Target, an Arm DNA-binding domain-containing protein from an unclassified Algoriphagus (possibly just one domain): MSSATELPLKMYRTKYVLKNPSKKTGIGKIAIEIYFSRDGKRERMYLPTGEEIPEKFWLNGVISKSYPQKGSLFRRLEEKLFELKQKLYQWEKELGFLTVDLIKTKLAE

Starting binder, a nanobody: QVQLQESGGGLVQAGGSLRLSCAASGSDFEISFMGWYRQAPGKQREFVAISGLSSRNYAGSVKGRFTISRDNAKNTVYLQMNSLEPEDTAVYYCNVVEQNVEYWGQGTQVTVSA

The two are predicted to dock like this:
Amino acid sequence: MSSATELPLKMYRTKYVLKNPSKKTGIGKIAIEIYFSRDGKRERMYLPTGEEIPEKFWLNGVISKSYPQKGSLFRRLEEKLFELKQKLYQWEKELGFLTVDLIKTKLAE
Amino acid sequence: QVQLQESGGGLVQAGGSLRLSCAASGSDFEISFMGWYRQAPGKQREFVAISGLSSRNYAGSVKGRFTISRDNAKNTVYLQMNSLEPEDTAVYYCNVVEQNVEYWGQGTQVTVSA
Repeated sequence: MSSATELPLKMYRTKYVLKNPSKKTGIGKIAIEIYFSRDGKRERMYLPTGEEIPEKFWLNGVISKSYPQKGSLFRRLEEKLFELKQKLYQWEKELGFLTVDLIKTKLAE
Repeated sequence: QVQLQESGGGLVQAGGSLRLSCAASGSDFEISFMGWYRQAPGKQREFVAISGLSSRNYAGSVKGRFTISRDNAKNTVYLQMNSLEPEDTAVYYCNVVEQNVEYWGQGTQVTVSA
């Protein structure tokens, strides 16, 4: 198979991360990480989703099959990430590039 | 690991139609997004279309001509391309997101002759 499998480069990447799990309950807050590299610099920002999950049901973005609310949580997260990706696409098209400051400005509008 | 199989590319005259398919296999989890990007010679990759479970969006240059759809039972996304123009000539890449992991297809060539 040829080298045609090389992936196209994107200016940014998104993923879910679990933040600040409570030592008492194990419950963490799910956020979307936006990571981008521009002009040799790397930047990250985190946007809250408003969703939570006990960390025992979370492995690097994978929701355990044993979590009772897996299906509904997955769908709510998917909706939030879809909306974000469409905004990022639109803003990158308008501005030619993205930065943490630009995204913060656009989200405040 | 998810494997992607793209098909449906080829050579077509301007005004013609093509339907691209991308089947995802080896998925252990529900797939969030399936979509299409393209890259013409000498240009950067550009977004074409994306489908979530119920939502869809398109690049402005293809709205009204291209339709994305997916068959969730088969983990397959389709791109119906109508009224093709020479400017649509590119390698089309399938993009699939399974939770936090993005997967990319090998690309399929679409060539639109005048």

The site combines a helical face of the target, bearing F74, E78, L81, F82, K85, Q86 and Y89, with strand residues K15 and Y16 and a loop around V62. Numbering is sequential along each chain, with no antibody scheme. All structures, and all gains or losses in binding, are computed rather than measured. Each mutant carries swaps in the binder and is compared with the reference, the best design so far.

Problem. What is the expected affinity change for F33R/N100G?

Solution. A predicted decrease. Binder F33 in CDR1 lies against target E78, L81, F82 and K85, while N100 in CDR3 touches K15, Y16 and G61 and hydrogen-bonds to the Y16 backbone. The mutant has no reliable pose. Arginine may sit poorly near target K85, and glycine removes a bonding side chain.

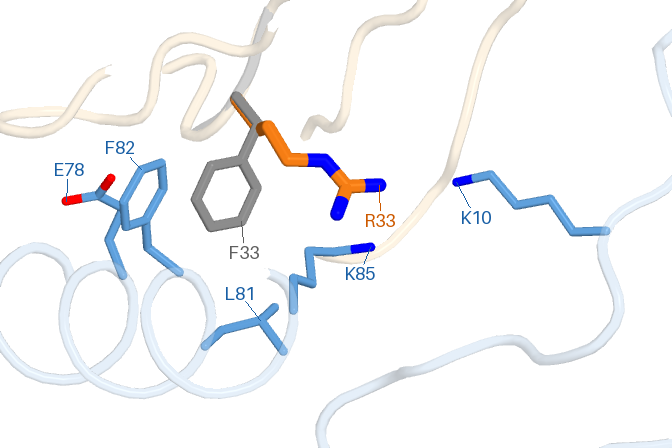
F33R overlaid on the reference pose near target E78, L81, F82 and K85, with the old side chain gray, the new orange and the target's residues blue. In every panel, a dashed line is a polar contact in that particular model; the discussion ignores those that don't recur across predictions.

Problem. Give a verdict on E30F/F33W: tighter, looser, or the same binding?

Solution. Looser, as modelled. Binder E30 in CDR1 rests on target F74. A ring there might seem suitable, but tryptophan may overfill position 33. With the placement uncertain, neither swap can be singled out.

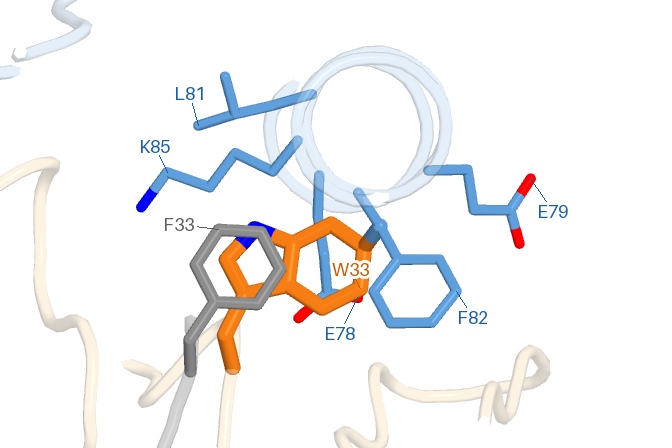
F33W beside target E78, L81, F82 and K85.

Problem. Predict the effect of F33L/I50L on complex formation.

Solution. It is predicted to be favoured, and this mutant becomes the reference. Binder L33 keeps the partners of F33. In CDR2, L50 retains the contact I50 makes with target F82 and also reaches K85. Leucine's different branching may fit the ring and the lysine's hydrocarbon stem better, though the swaps are not tested apart.

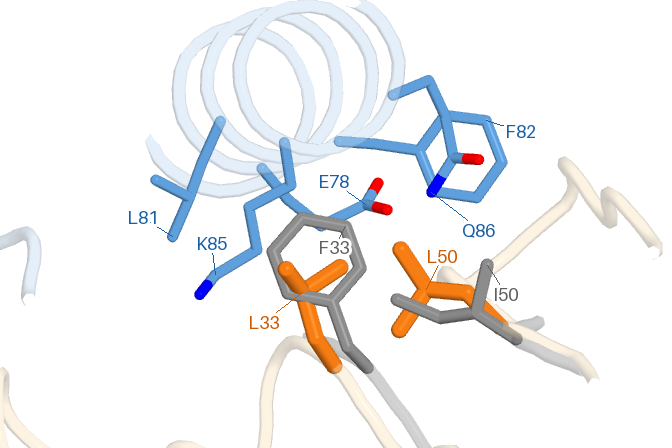
F33L/I50L with target E78, L81, F82 and K85.

Problem. How is affinity expected to change with F29I/S55F?

Solution. A large drop is predicted. Binder F29 in CDR1 covers target V62, and S55 in CDR2 sits against F82. No dependable pose remains. Isoleucine may cover the valine poorly, or phenylalanine may crowd a space suited to serine.

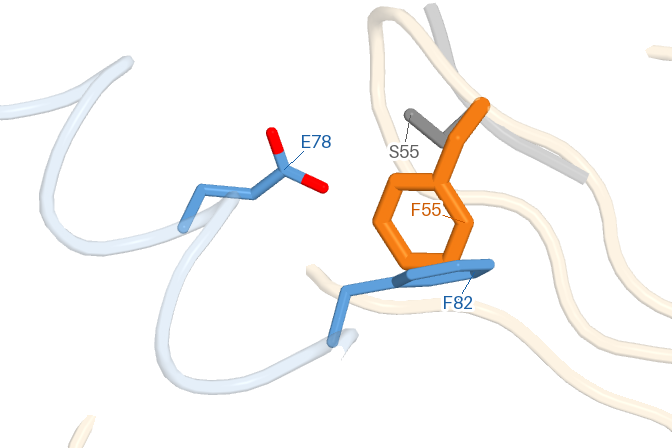
S55F overlaid on the reference pose near target E78 and F82.

Problem. Is S55L/N100Y tighter, looser, or the same?

Solution. Much looser in the prediction, with no clear placement. Leucine again adds bulk beside target F82, while tyrosine replaces the compact amide at the Y16 backbone. Either could upset a close fit.

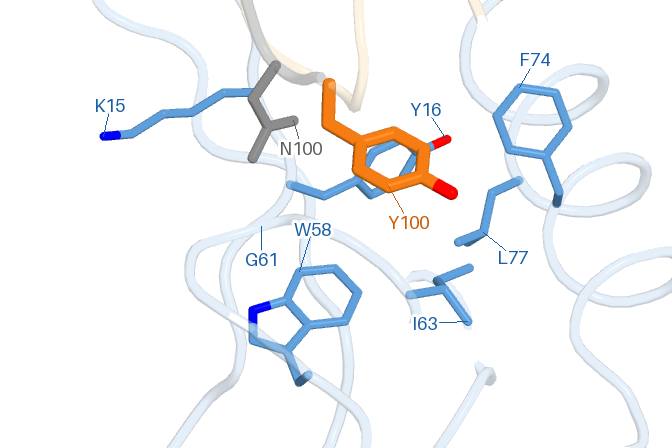
N100Y among target K15, Y16, G61 and F74.

Problem. Predict how S32R/S51G affects complex formation.

Solution. It is predicted to be essentially unaffected, so the reference stands. In CDR1, binder S32 touches target F74 and E78, whereas R32 keeps only F74. CDR2 position 51 grazes F82 either way. Binder E102 gains a hydrogen bond to the target's T14 backbone as F29 leaves V62, and these changes may offset each other.

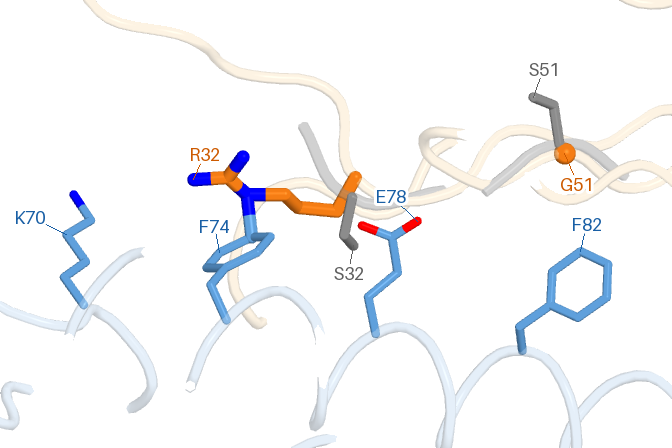
S32R/S51G near target K70, F74, E78 and F82.

Problem. What affinity change is expected for L33F/Q99G?

Solution. A large predicted increase, making this the reference. The restored binder F33 meets the same helical residues as leucine. In CDR3, Q99 rests on target V62, while G99 only brushes N60, G61 and V62. Its neighbour N100 now lies against target N60 and hydrogen-bonds to it, including backbone to backbone.

Glycine's flexibility plausibly lets the loop settle there, although the credit cannot be divided between the swaps. The predicted gain comes despite binder S32 losing target E78 and binder E102 losing its salt bridge to K85.

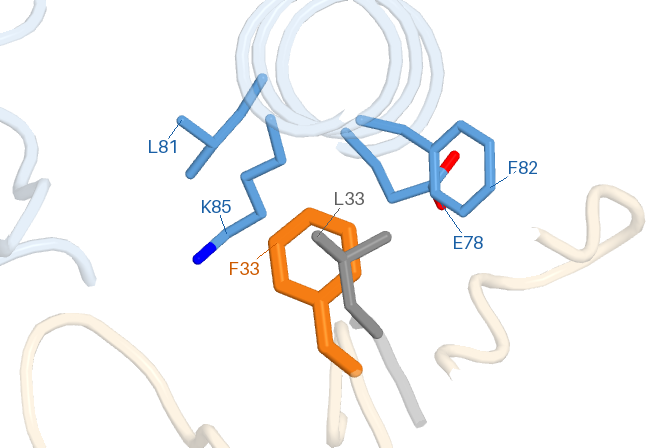
L33F against target E78, L81, F82 and K85.

Problem. Give a verdict on the binding of R56K/N100F.

Solution. Predicted to be much looser, and without a trustworthy pose. Binder R56 in CDR2 only skims target F82, and lysine keeps its charge. N100F is the likelier cause, since a phenyl ring cannot reproduce the amide's hydrogen bonding in the Y16 and N60 region.

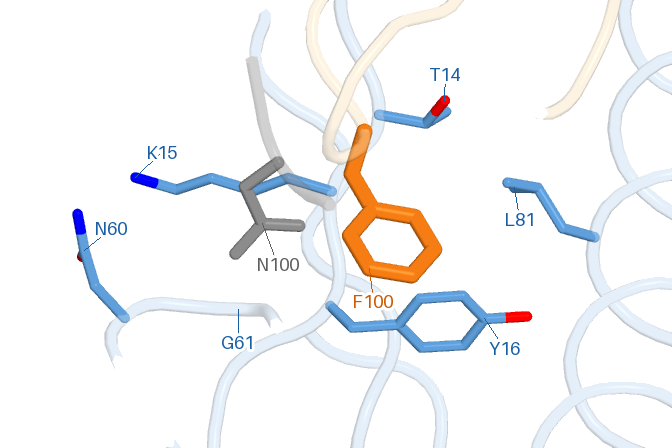
N100F near target K15, Y16, N60 and G61.

Problem. What does F29Y/G99L do to complex formation?

Solution. It is predicted to be strongly disfavoured. Tyrosine adds a hydroxyl to the ring over nonpolar target V62, and leucine restricts the binder's backbone beside N100. Both are plausible costs, but the pose is too uncertain to distinguish them.

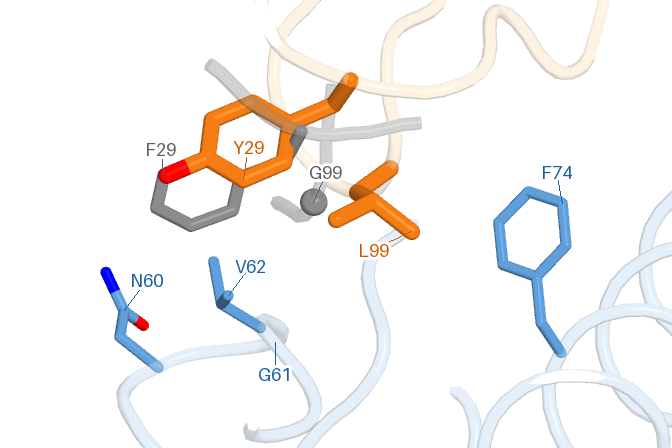
F29Y/G99L around target N60, G61, V62 and F74.

Problem. What is the expected affinity change for F33M/E102W?

Solution. A steep predicted decrease, with no settled pose. Methionine is hydrophobic but more flexible than phenylalanine or leucine, and may fill the patch at target L81 and F82 less firmly. Binder E102 in CDR3 has no persistent contact now, though tryptophan could disturb its loop.

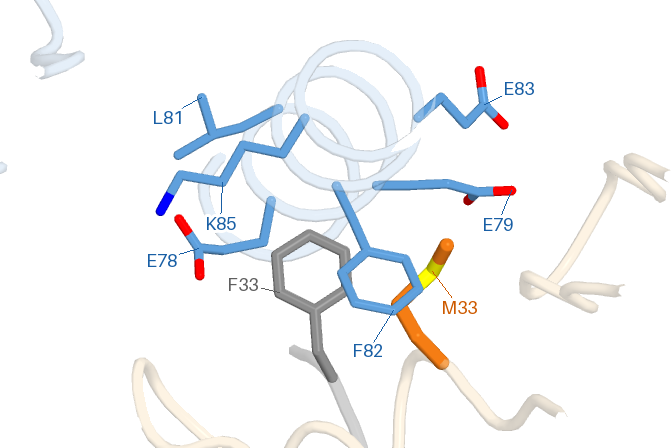
F33M beside target E78, L81, F82 and K85.

Problem. Does L50S/G52D bind tighter, looser, or the same?

Solution. Far looser, as modelled, and its placement is unresolved. Serine gives up the leucine's nonpolar bulk against target F82 and K85. Binder G52 in CDR2 lies just within reach of target E78 and F82, so aspartate may bring crowding and charge repulsion.

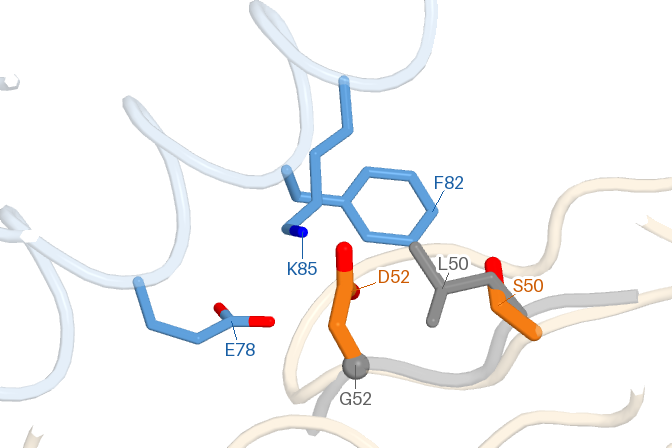
L50S/G52D overlaid on the reference pose near target E78, F82 and K85.

Problem. Predict the effect of S51R/R56S on complex formation.

Solution. No real effect is predicted, and the reference stays. Both binder positions only graze target F82, before and after. Their side chains probably point mostly away from the interface.

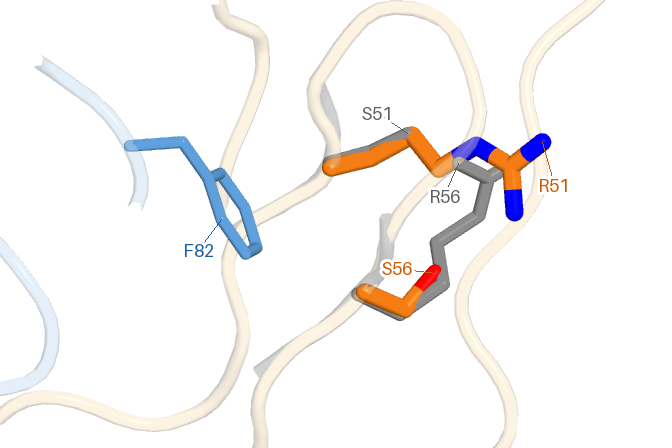
S51R/R56S near target F82.

Problem. How should affinity respond to S51W/Y103M?

Solution. It is predicted to fall sharply, leaving no reliable pose. Binder S51 is peripheral, having accepted glycine and arginine, and Y103 in CDR3 makes no lasting contact. The contacts do not explain this result.

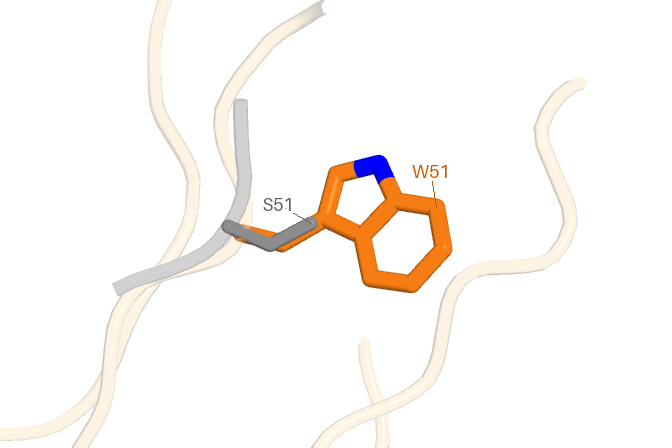
S51W overlaid on the reference pose, with no target residue near enough to draw.

Problem. Give a verdict on F29Y/L50Y: tighter, looser, or the same?

Solution. Much looser by prediction. The hydroxyl returns near target V62, and a broad ring replaces the leucine against F82 and K85. Position 50 may need aliphatic shape as well as hydrophobicity, but no firm pose emerges and F29Y could be responsible.

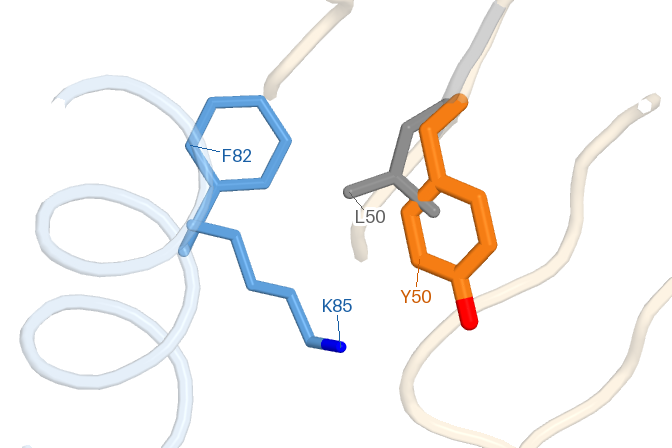
L50Y overlaid on the reference pose beside target F82 and K85.

Problem. How does E30D/L50R affect complex formation?

Solution. It is predicted to be heavily disfavoured, with the binder's placement in doubt. Aspartate shortens the side chain that reaches target F74. Arginine puts a positive charge against F82 and near K85, probably the harsher change.

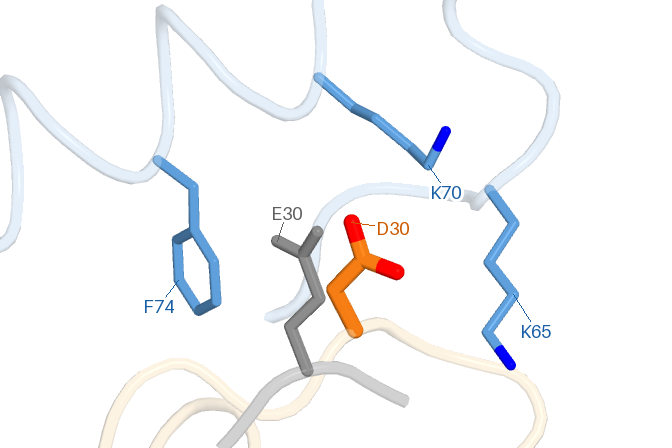
E30D near target K65, K70 and F74.

Problem. What affinity change is expected for F29W/L53N?

Solution. A large predicted decrease, without a credible pose. Binder L53 in CDR2 leans on target F74 and E78, and its backbone hydrogen-bonds to E78. Asparagine could keep that bond but offers less nonpolar surface, while tryptophan may be too large at target V62.

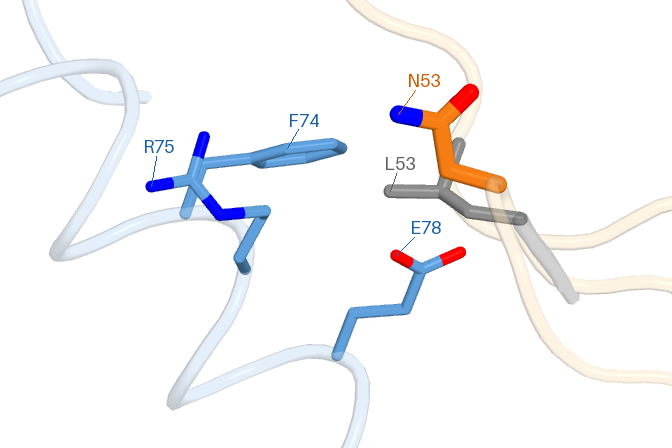
L53N beside target F74, R75 and E78.

Problem. Is Y58V/Y103S tighter, looser, or the same?

Solution. About the same in the model, so the reference is kept. Neither binder position, 58 in CDR2 or 103 in CDR3, holds the target before or after. Binder S32 slips off target F74 at little apparent cost.

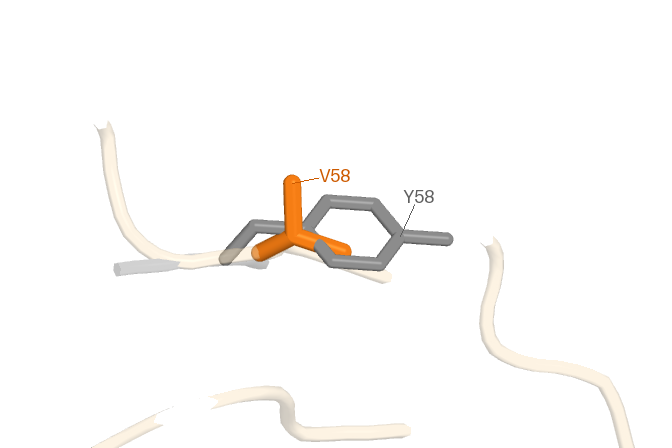
Y58V, with no target residue near enough to draw.

Problem. Predict the effect of D28S/L53P on complex formation.

Solution. It is predicted to be strongly disfavoured. Binder P53 still touches target E78 but loses F74 and the backbone hydrogen bond, as proline has no amide hydrogen to donate. That seems more important than CDR1 position 28 losing its faint contact with target K65. Binder S32 gains a hydrogen bond to E78 but leaves F74, and L50 loses K85.

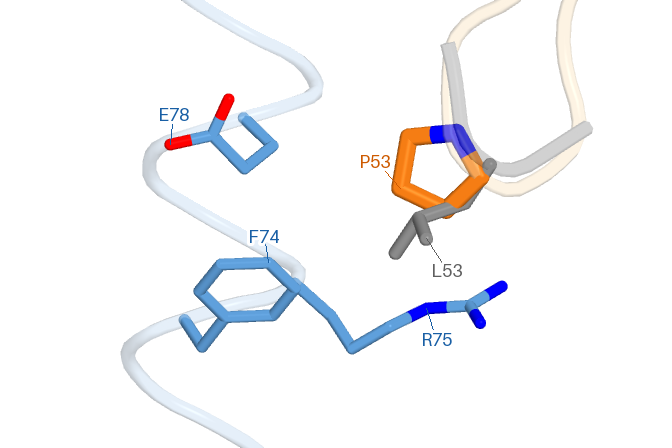
L53P near target F74, R75 and E78.

Problem. What is the expected affinity change for A59Y/N100Y?

Solution. A large predicted decrease, and the binder adopts a different pose. CDR2 position 59 loses its light touch on target Y89. Binder Y100 lies against target T14, K15 and Y16, but the N60 contact and the hydrogen bonds to Y16 and N60 disappear. Ring contact apparently cannot replace that polar fit.

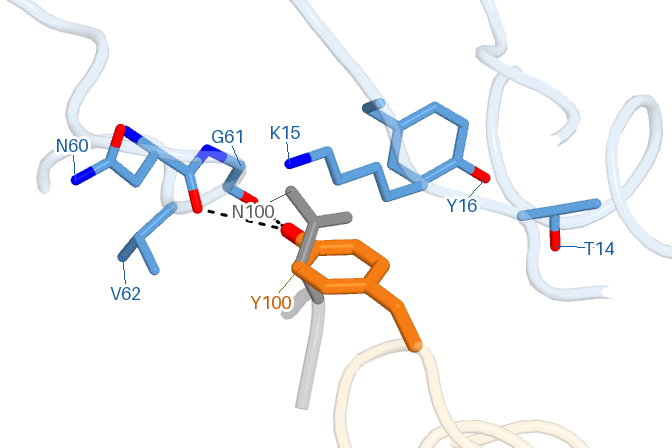
N100Y among target T14, K15, Y16 and N60.

The best design overall carries I50L/Q99G, with F33 restored. It is predicted to bind far better than the start, and its interface is modelled with moderate confidence.

Final binder: QVQLQESGGGLVQAGGSLRLSCAASGSDFEISFMGWYRQAPGKQREFVALSGLSSRNYAGSVKGRFTISRDNAKNTVYLQMNSLEPEDTAVYYCNVVEGNVEYWGQGTQVTVSA

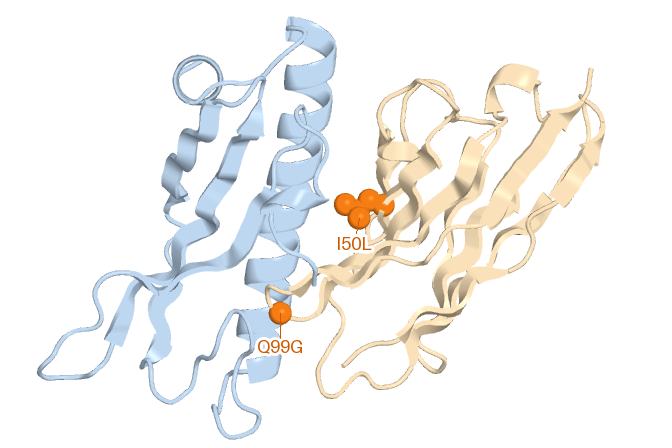
The final complex, with the target pale blue, the binder pale orange and the side chains that differ from the start as orange spheres.

Because the swaps come in pairs, preferences at single positions are inferences. On the target's helical face, the predictions favor phenylalanine at binder position 33, with leucine also workable, and leucine at 50 against F82 and K85. They favor leucine at 53, its backbone free to bond to E78, and a small serine at 55. Binder F29 covers target V62, E30 and S32 meet F74, N57 touches F82 and Q86, and framework F47 rests on Y89.

At the target's strand and loop, the predictions favor a flexible glycine at binder position 99 and asparagine at 100, hydrogen-bonded to Y16 and N60. Positions 32, 51, 56, 58 and 103 tolerate some substitutions without gain. The changes to avoid are replacing F29 or N100, putting a positive charge at 33 or 50, placing a polar or aromatic residue at 50, adding bulk at 55, and introducing proline at 53.